Binding the ribosome maturation factor RimM from Eubacteriales poses a problem of mixed chemistry. The site sets nonpolar side chains among charged groups and exposed backbone, so a partner has to cover greasy surface without stranding polar atoms away from water.

Target sequence: MKQPYLECGKIINLHGFRGAVKMESYCDSPSVLAHLGTLWLREKESYRPVKVRHASVFRQFVIAELEGVESEDAANRLRGVTVYAAREDLPLKEGAFFIADLIGTPVRHADTGEAIGTLTDVTTGATADLYTVTLAGGGQALIPAVPAFVVRTDPDDAIYIRPIPGLLGEEAEK

Starting minibinder, 65 residues: NADALLLAFASKGNEAVDRPSDLREMRRAILEFIERIERSGANTPKVRLYLRILRRQLREVEARQ

Backbone model:
Amino acid sequence: MKQPYLECGKIINLHGFRGAVKMESYCDSPSVLAHLGTLWLREKESYRPVKVRHASVFRQFVIAELEGVESEDAANRLRGVTVYAAREDLPLKEGAFFIADLIGTPVRHADTGEAIGTLTDVTTGATADLYTVTLAGGGQALIPAVPAFVVRTDPDDAIYIRPIPGLLGEEAEK
Amino acid sequence: NADALLLAFASKGNEAVDRPSDLREMRRAILEFIERIERSGANTPKVRLYLRILRRQLREVEARQ
């Protein structure tokens, strides 16, 4: 079942003296995060909405004024907290996938169908992402998510890759 | 960890991998990540592992050119 709330940023510091917060963005751009009208905070197995009164982009960050967070003390208590967005509030182009939906997808060899491993992490990049695959035999492999390496992605089936010799090589220490 | 969302892929093409342009694309992508990691200055065990793997992959791609 797809998660109804997705991680979209993290509060990393206070901003000013009236309770504004500075956030890292996990979205395609900080603008996506800055345009969300409601953010969500996770409390064990539930999510609490927090209305965004104002938000603006500064470099790679978002500065936000959150309803109910109106003092330095209140903002400081949120330092380190991950913020979430409702799935329906996030833009997604046709043919694109949220990373959260890809995690856990089987990875197979495109030519042979051989099971290679499972996608366990994605590191975003400027022109391509980097897939971390936990190998069936142990260890990890890193696969740049470009057409030369990744032939097809279907989160309901598998991610199909075409490795070169050595791509799936070294064991990893955690 | 990857706390990311949005576009993991924009392309769904099933292009042939054996072409010389595919080898150049592989090389470019690997180099981009190596350079990005090196610029970050990070030196955690995860970063050191990633660099070792990426550098080996670079050698494999270059040997096929």

Every structure and every effect on binding below comes from computational prediction, not measurement. Each design modifies the template, meaning the best design so far, and all substitutions are in the binder.

Could L5K cost the binder some of its grip on the target?

Prediction: No, the modelled grip tightens greatly, and this design becomes the template. The starting binder, with Leu5 in a loop, has no reliable placement, whereas the variant finds one. Lys5 only grazes target Tyr26, so its contacts do not explain the gain.

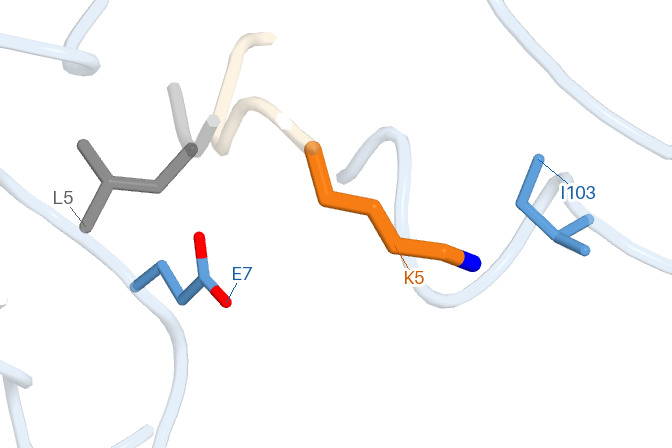
L5K near target Glu7 and Ile103, with the old side chain gray, the new one orange and target residues blue. The close-ups each come from a single predicted structure, whose polar contacts are dashed; only those that persist from model to model count as bonds in the text.

Does E25Y make a better binder, a worse binder, or an equivalent one?

Prediction: A far worse binder. Glu25, in the binder's first helix, lies against target Val146 and Ala148. Tyrosine instead hydrogen-bonds to target Gln140 in a shifted pose, and binder Met26, Ala29 and Phe33 lose contacts. The new bond apparently cannot repay the disturbed packing.

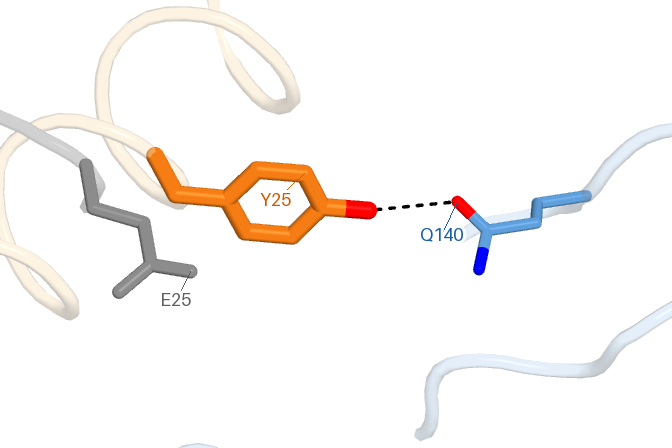
E25Y with target Gln140.

Does Q57T hurt or help binding?

Prediction: It hurts badly. Gln57, in the binder's second helix, hydrogen-bonds to the backbone of target Leu142 and touches target Leu167. Threonine keeps the latter contact but loses the bond, probably because it is too short.

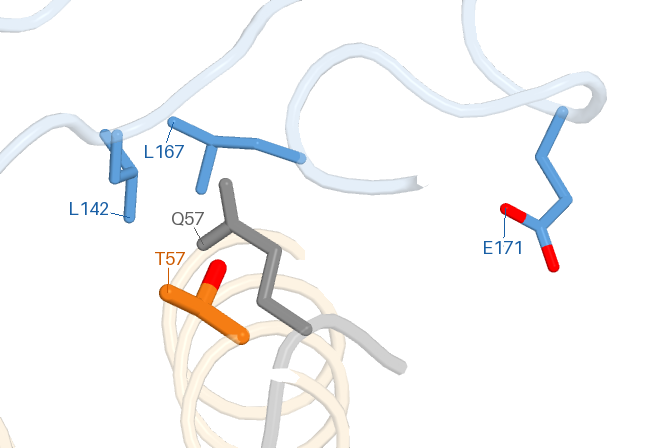
Q57T with target Leu142, Leu167 and Glu171.

Is Y50I a gain, a loss, or neutral for binding?

Prediction: A large loss. On the second helix, binder Tyr50 rests against target Thr132 and Leu142 and hydrogen-bonds to the threonine. With isoleucine, no dependable pose emerges, suggesting that the ring, its hydroxyl or both help anchor the helix.

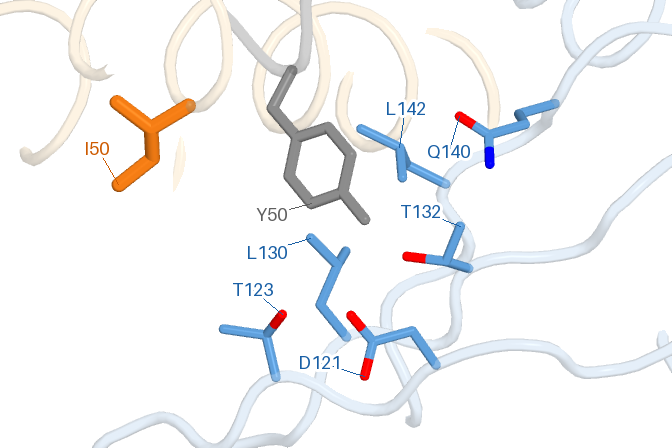
Y50I with target Asp121, Thr132 and Leu142.

Where does I53A stand relative to the template?

Prediction: Far behind. Binder Ile53, one turn further along, contacts target Leu142 and Glu171. The alanine variant cannot be placed with confidence, plausibly because a methyl group covers too little of that leucine.

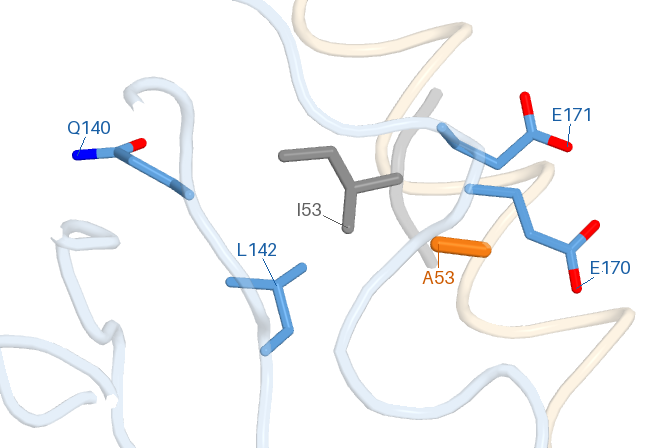
I53A with target Gln140, Leu142 and Glu171.

Could N14W weaken the binder's hold?

Prediction: Yes, the computed hold loosens. Binder loop residue Asn14 only brushes target Val150 and Val151. Tryptophan meets target Thr124 in a different pose, so its bulk may favor a poorer overall arrangement.

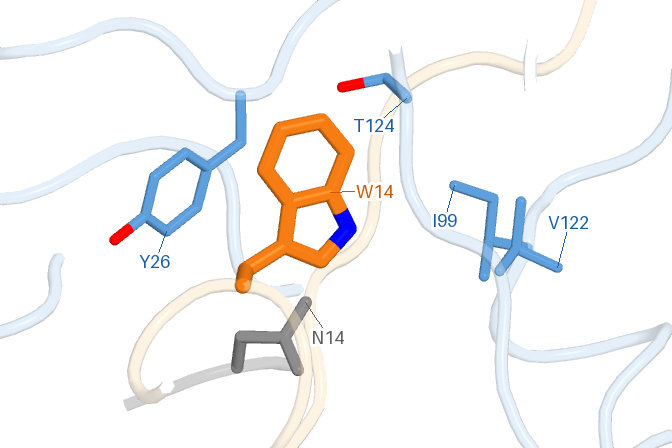
N14W with target Tyr26, Ile99, Val122 and Thr124.

Is the I30F binder better, worse, or equivalent?

Prediction: Far better, and I30F joins L5K in the template. Ile30, on the binder's first helix, hardly reaches target Pro144. Phenylalanine nestles against target Pro144, Phe149 and Leu167, and likely fills a hydrophobic hollow that isoleucine leaves partly empty.

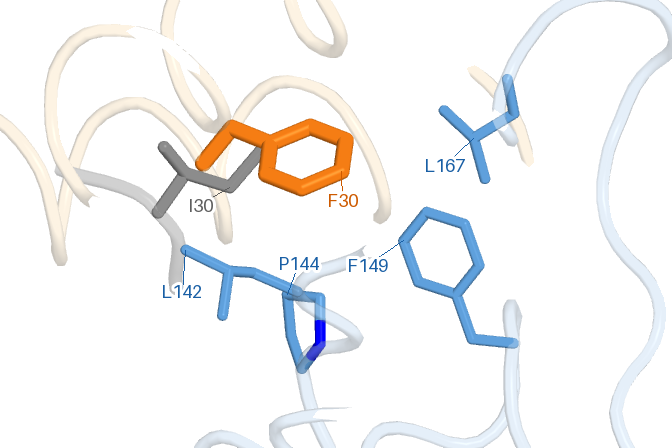
I30F with target Pro144, Phe149 and Leu167.

Does A4V help binding or hurt it?

Prediction: Neither, so the template stands. Binder loop residue Ala4 sits against target Tyr26, while valine only skims that residue and target Glu7. The extra bulk seems to find nothing to fill.

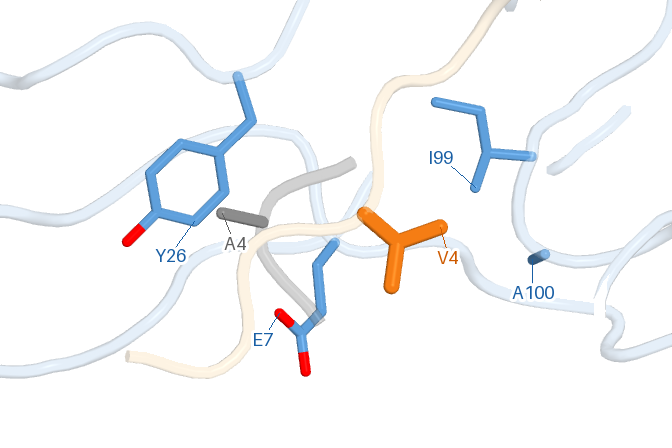
A4V with target Glu7 and Tyr26.

Should A10G be labelled gain, loss, or neutral?

Prediction: Neutral, and it is not kept. Binder loop residue Ala10 contacts target Ala96, whereas glycine scarcely meets target Gly95. The pose shifts, and new backbone hydrogen bonds to target Glu7 and Asp28 may offset lost packing.

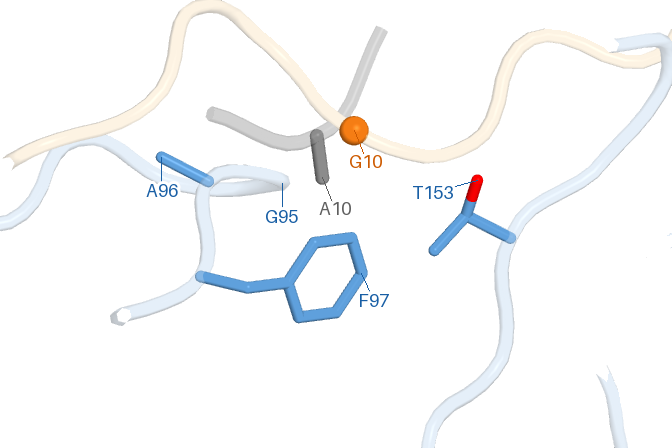
A10G with target Gly95, Ala96 and Phe97.

Where does M26Y fall against the template?

Prediction: Far behind. Met26, on the binder's first helix, fits against target Ala148, Phe149 and Ile164, and tyrosine loses the alanine contact. Binder Phe30 also parts from target Phe149, and binder Arg56 loses hydrogen bonds to the backbone of target Gly166 and Leu167. Despite new contacts elsewhere, a rigid ring seems to fit less well than flexible methionine.

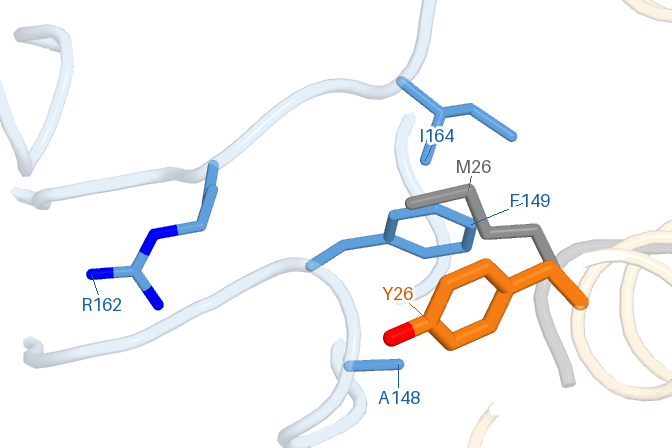
M26Y with target Ala148, Phe149 and Ile164.

Could L7A cost the binder some grip?

Prediction: No, the expected grip stays about as before, and the template is unchanged. Leu7, in the binder's strand, touches target Cys27. In a shifted pose, alanine touches target Leu102 and pairs its backbone with target Phe97, perhaps compensating for the packing its neighbors lose.

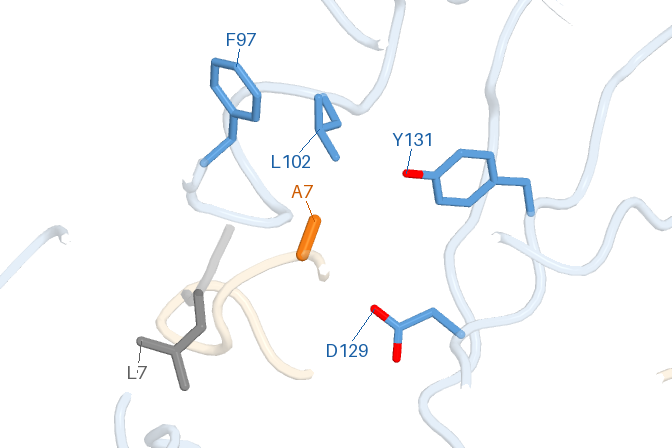
L7A with target Phe97 and Leu102.

Do L7Y, D22M, F33V and R64Q together give a better, worse, or equivalent binder?

Prediction: A better binder, and all four enter the template. In the strand, binder Tyr7 exchanges target Cys27 for Asp28, Pro91, Leu92 and Phe98, and hydrogen-bonds to the proline's backbone. On the first helix, binder Met22 only grazes target Ala148, against which aspartate rests in the old design. Binder Val33 keeps target Leu130 and trades Ala128 and Asp129 for Pro144. On the second helix, binder Gln64 keeps target Ile164 and hydrogen-bonds to the backbone of Pro165. The added hydrogen bonds may contribute, but no single substitution can be credited.

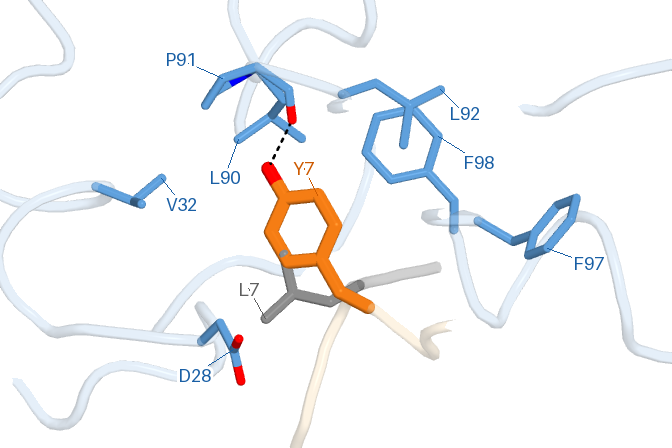
L7Y with target Asp28, Pro91, Leu92 and Phe98.

Does combining V33I, R36K, K46R and V61S hurt or help?

Prediction: It hurts greatly, leaving no reliable pose. In the template, binder Val33 contacts target Leu130 and Pro144, and binder Arg36 hydrogen-bonds to target Thr127 and the Ala128 backbone. Binder Lys46 forms a salt bridge with target Asp121, and binder Val61 touches target Ile164. Three of the substitutions look conservative, but the damage cannot be assigned among the four.

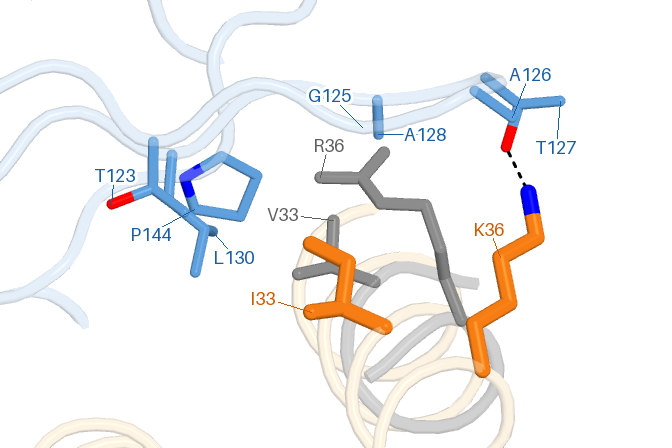
R36K and V33I with target Thr127, Ala128, Leu130 and Pro144.

Is R36I a gain, a loss, or neutral?

Prediction: Neutral, so arginine stays. Isoleucine gives up this first-helix position's hydrogen bonds to the target loop and leans on target Ala126. Those bonds appear dispensable, perhaps because water or new packing can replace them.

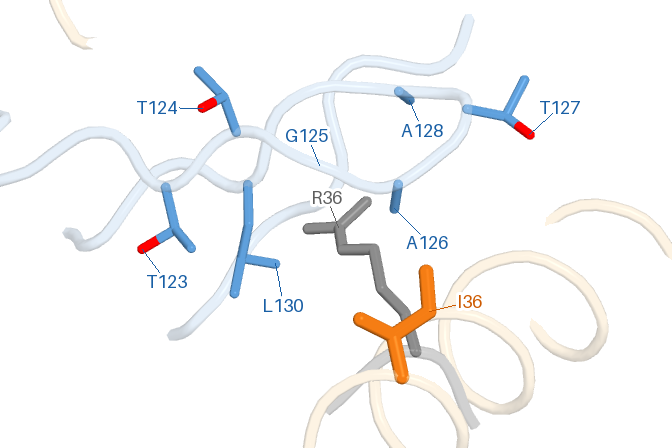
R36I with target Ala126, Thr127 and Ala128.

Where does F9N stand relative to the template?

Prediction: About level, and it is not adopted. Asparagine loses the ring's contacts with target Asp28 and Ala96, but this strand position keeps its backbone hydrogen bond to target Asp129. The backbone may matter more here than the side chain.

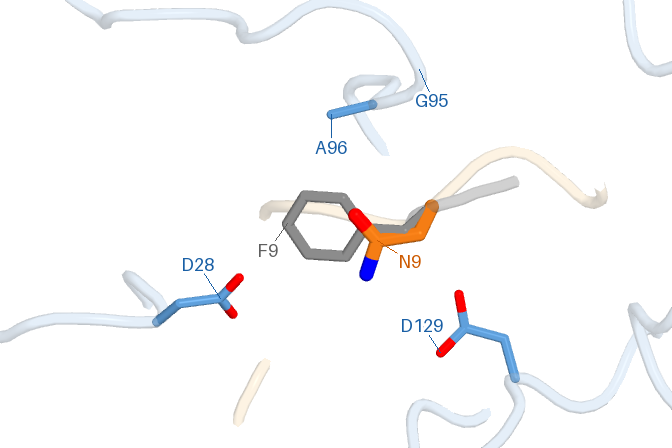
F9N with target Asp28, Ala96 and Asp129.

Could L6M, E32S, K46E and Q64M together loosen the grip?

Prediction: Yes, the modelled grip loosens sharply, and no trustworthy placement remains. In the template, binder loop residue Leu6 sits among target Leu6, Cys27 and Leu90. Binder Glu32 touches target Thr127, and binder Gln64 bonds to the backbone of target Pro165. K46E would turn the salt bridge with target Asp121 into repulsion, a plausible cause that this design does not isolate.

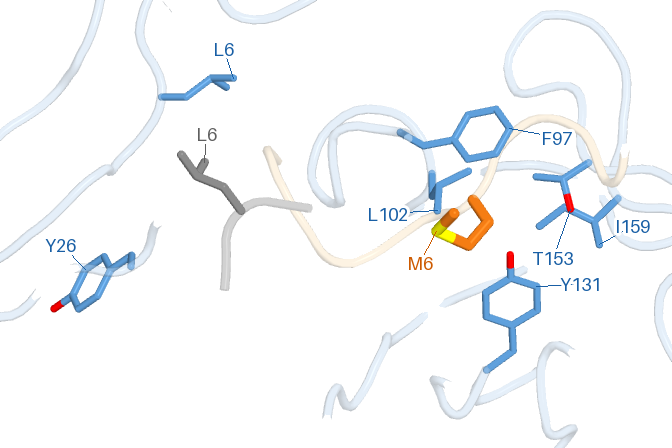
L6M with target Leu6, Tyr26 and Phe97.

Is the Q57H binder better, worse, or equivalent?

Prediction: Far worse, with no convincing pose. Binder Gln57 lies against target Leu142 and Leu167 while bonding to the former's backbone. Histidine can also form hydrogen bonds, but like threonine it probably cannot match glutamine's reach and geometry.

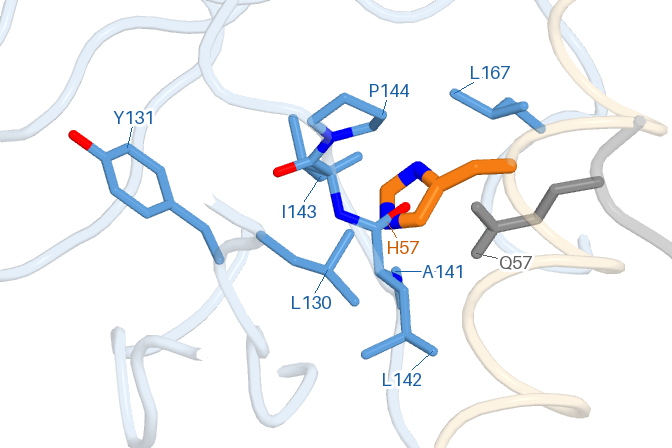
Q57H with target Leu142, Pro144 and Leu167.

Do F9Q, L23F, M26L and F30Y together hurt or help?

Prediction: They hurt severely. Binder Gln9 only skims the surface that phenylalanine covers. Binder Phe23 adds target Pro165 to its Ile164 contact, and binder Leu26 trades target Ala148 for Pro144 and Leu167. Binder Tyr30 hydrogen-bonds to the backbone of target Leu142 but loses target Phe149 and Leu167. A hydroxyl may suit this hollow poorly, although any of the four substitutions could be responsible.

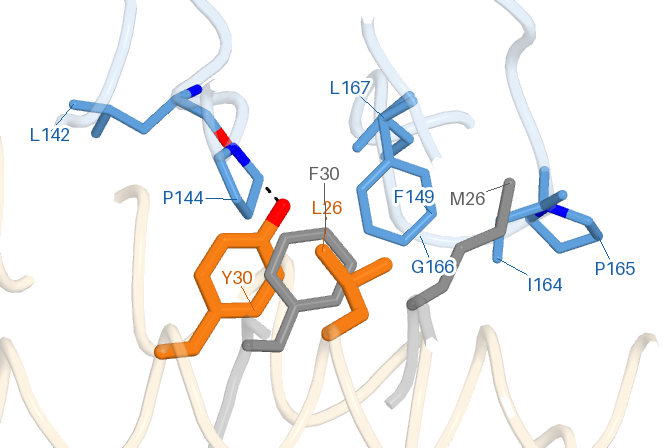
M26L and F30Y with target Leu142, Pro144, Phe149 and Leu167.

The best design overall carries L5K, L7Y, D22M, I30F, F33V and R64Q. It has a confidently modelled interface and is predicted to bind far better than the starting binder.

Final sequence: NADAKLYAFASKGNEAVDRPSMLREMRRAFLEVIERIERSGANTPKVRLYLRILRRQLREVEAQQ

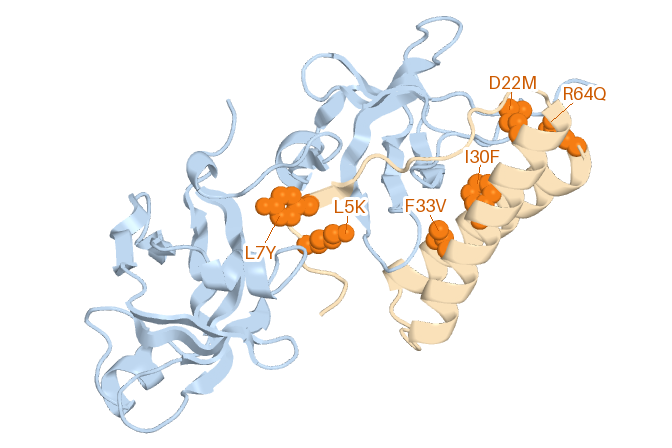
The whole final complex, with the target pale blue, the binder pale orange and side chains that differ from the start as orange spheres.

The predictions favor a binder whose helices fit closely over the target's nonpolar surface. On the first helix, that means phenylalanine at position 30 against target Pro144, Phe149 and Leu167, with flexible methionine at 26 beside it. On the second, binder Tyr50, Ile53 and Gln57 surround target Leu142, supplying a hydrogen-bonding ring, aliphatic bulk and an amide that reaches the target backbone.

Near the binder's N-terminus, lysine is favored over leucine at position 5, for unclear reasons. Binder residues 6 to 10 add backbone hydrogen bonds, including strand pairing with target Phe97. Binder Tyr7, Met22, Val33 and Gln64 are supported only as a group, and the salt bridge from binder Lys46 to target Asp121 looks worth keeping, though it is never tested alone. Binder positions 4, 7, 9, 10 and 36 tolerate the single substitutions tried.

The predictions disfavor trimming binder positions 50 and 53, replacing glutamine at 57, and placing bulky aromatics at 14, 25 or 26. A new hydrogen bond appears to be a poor bargain when it costs the helices their packing.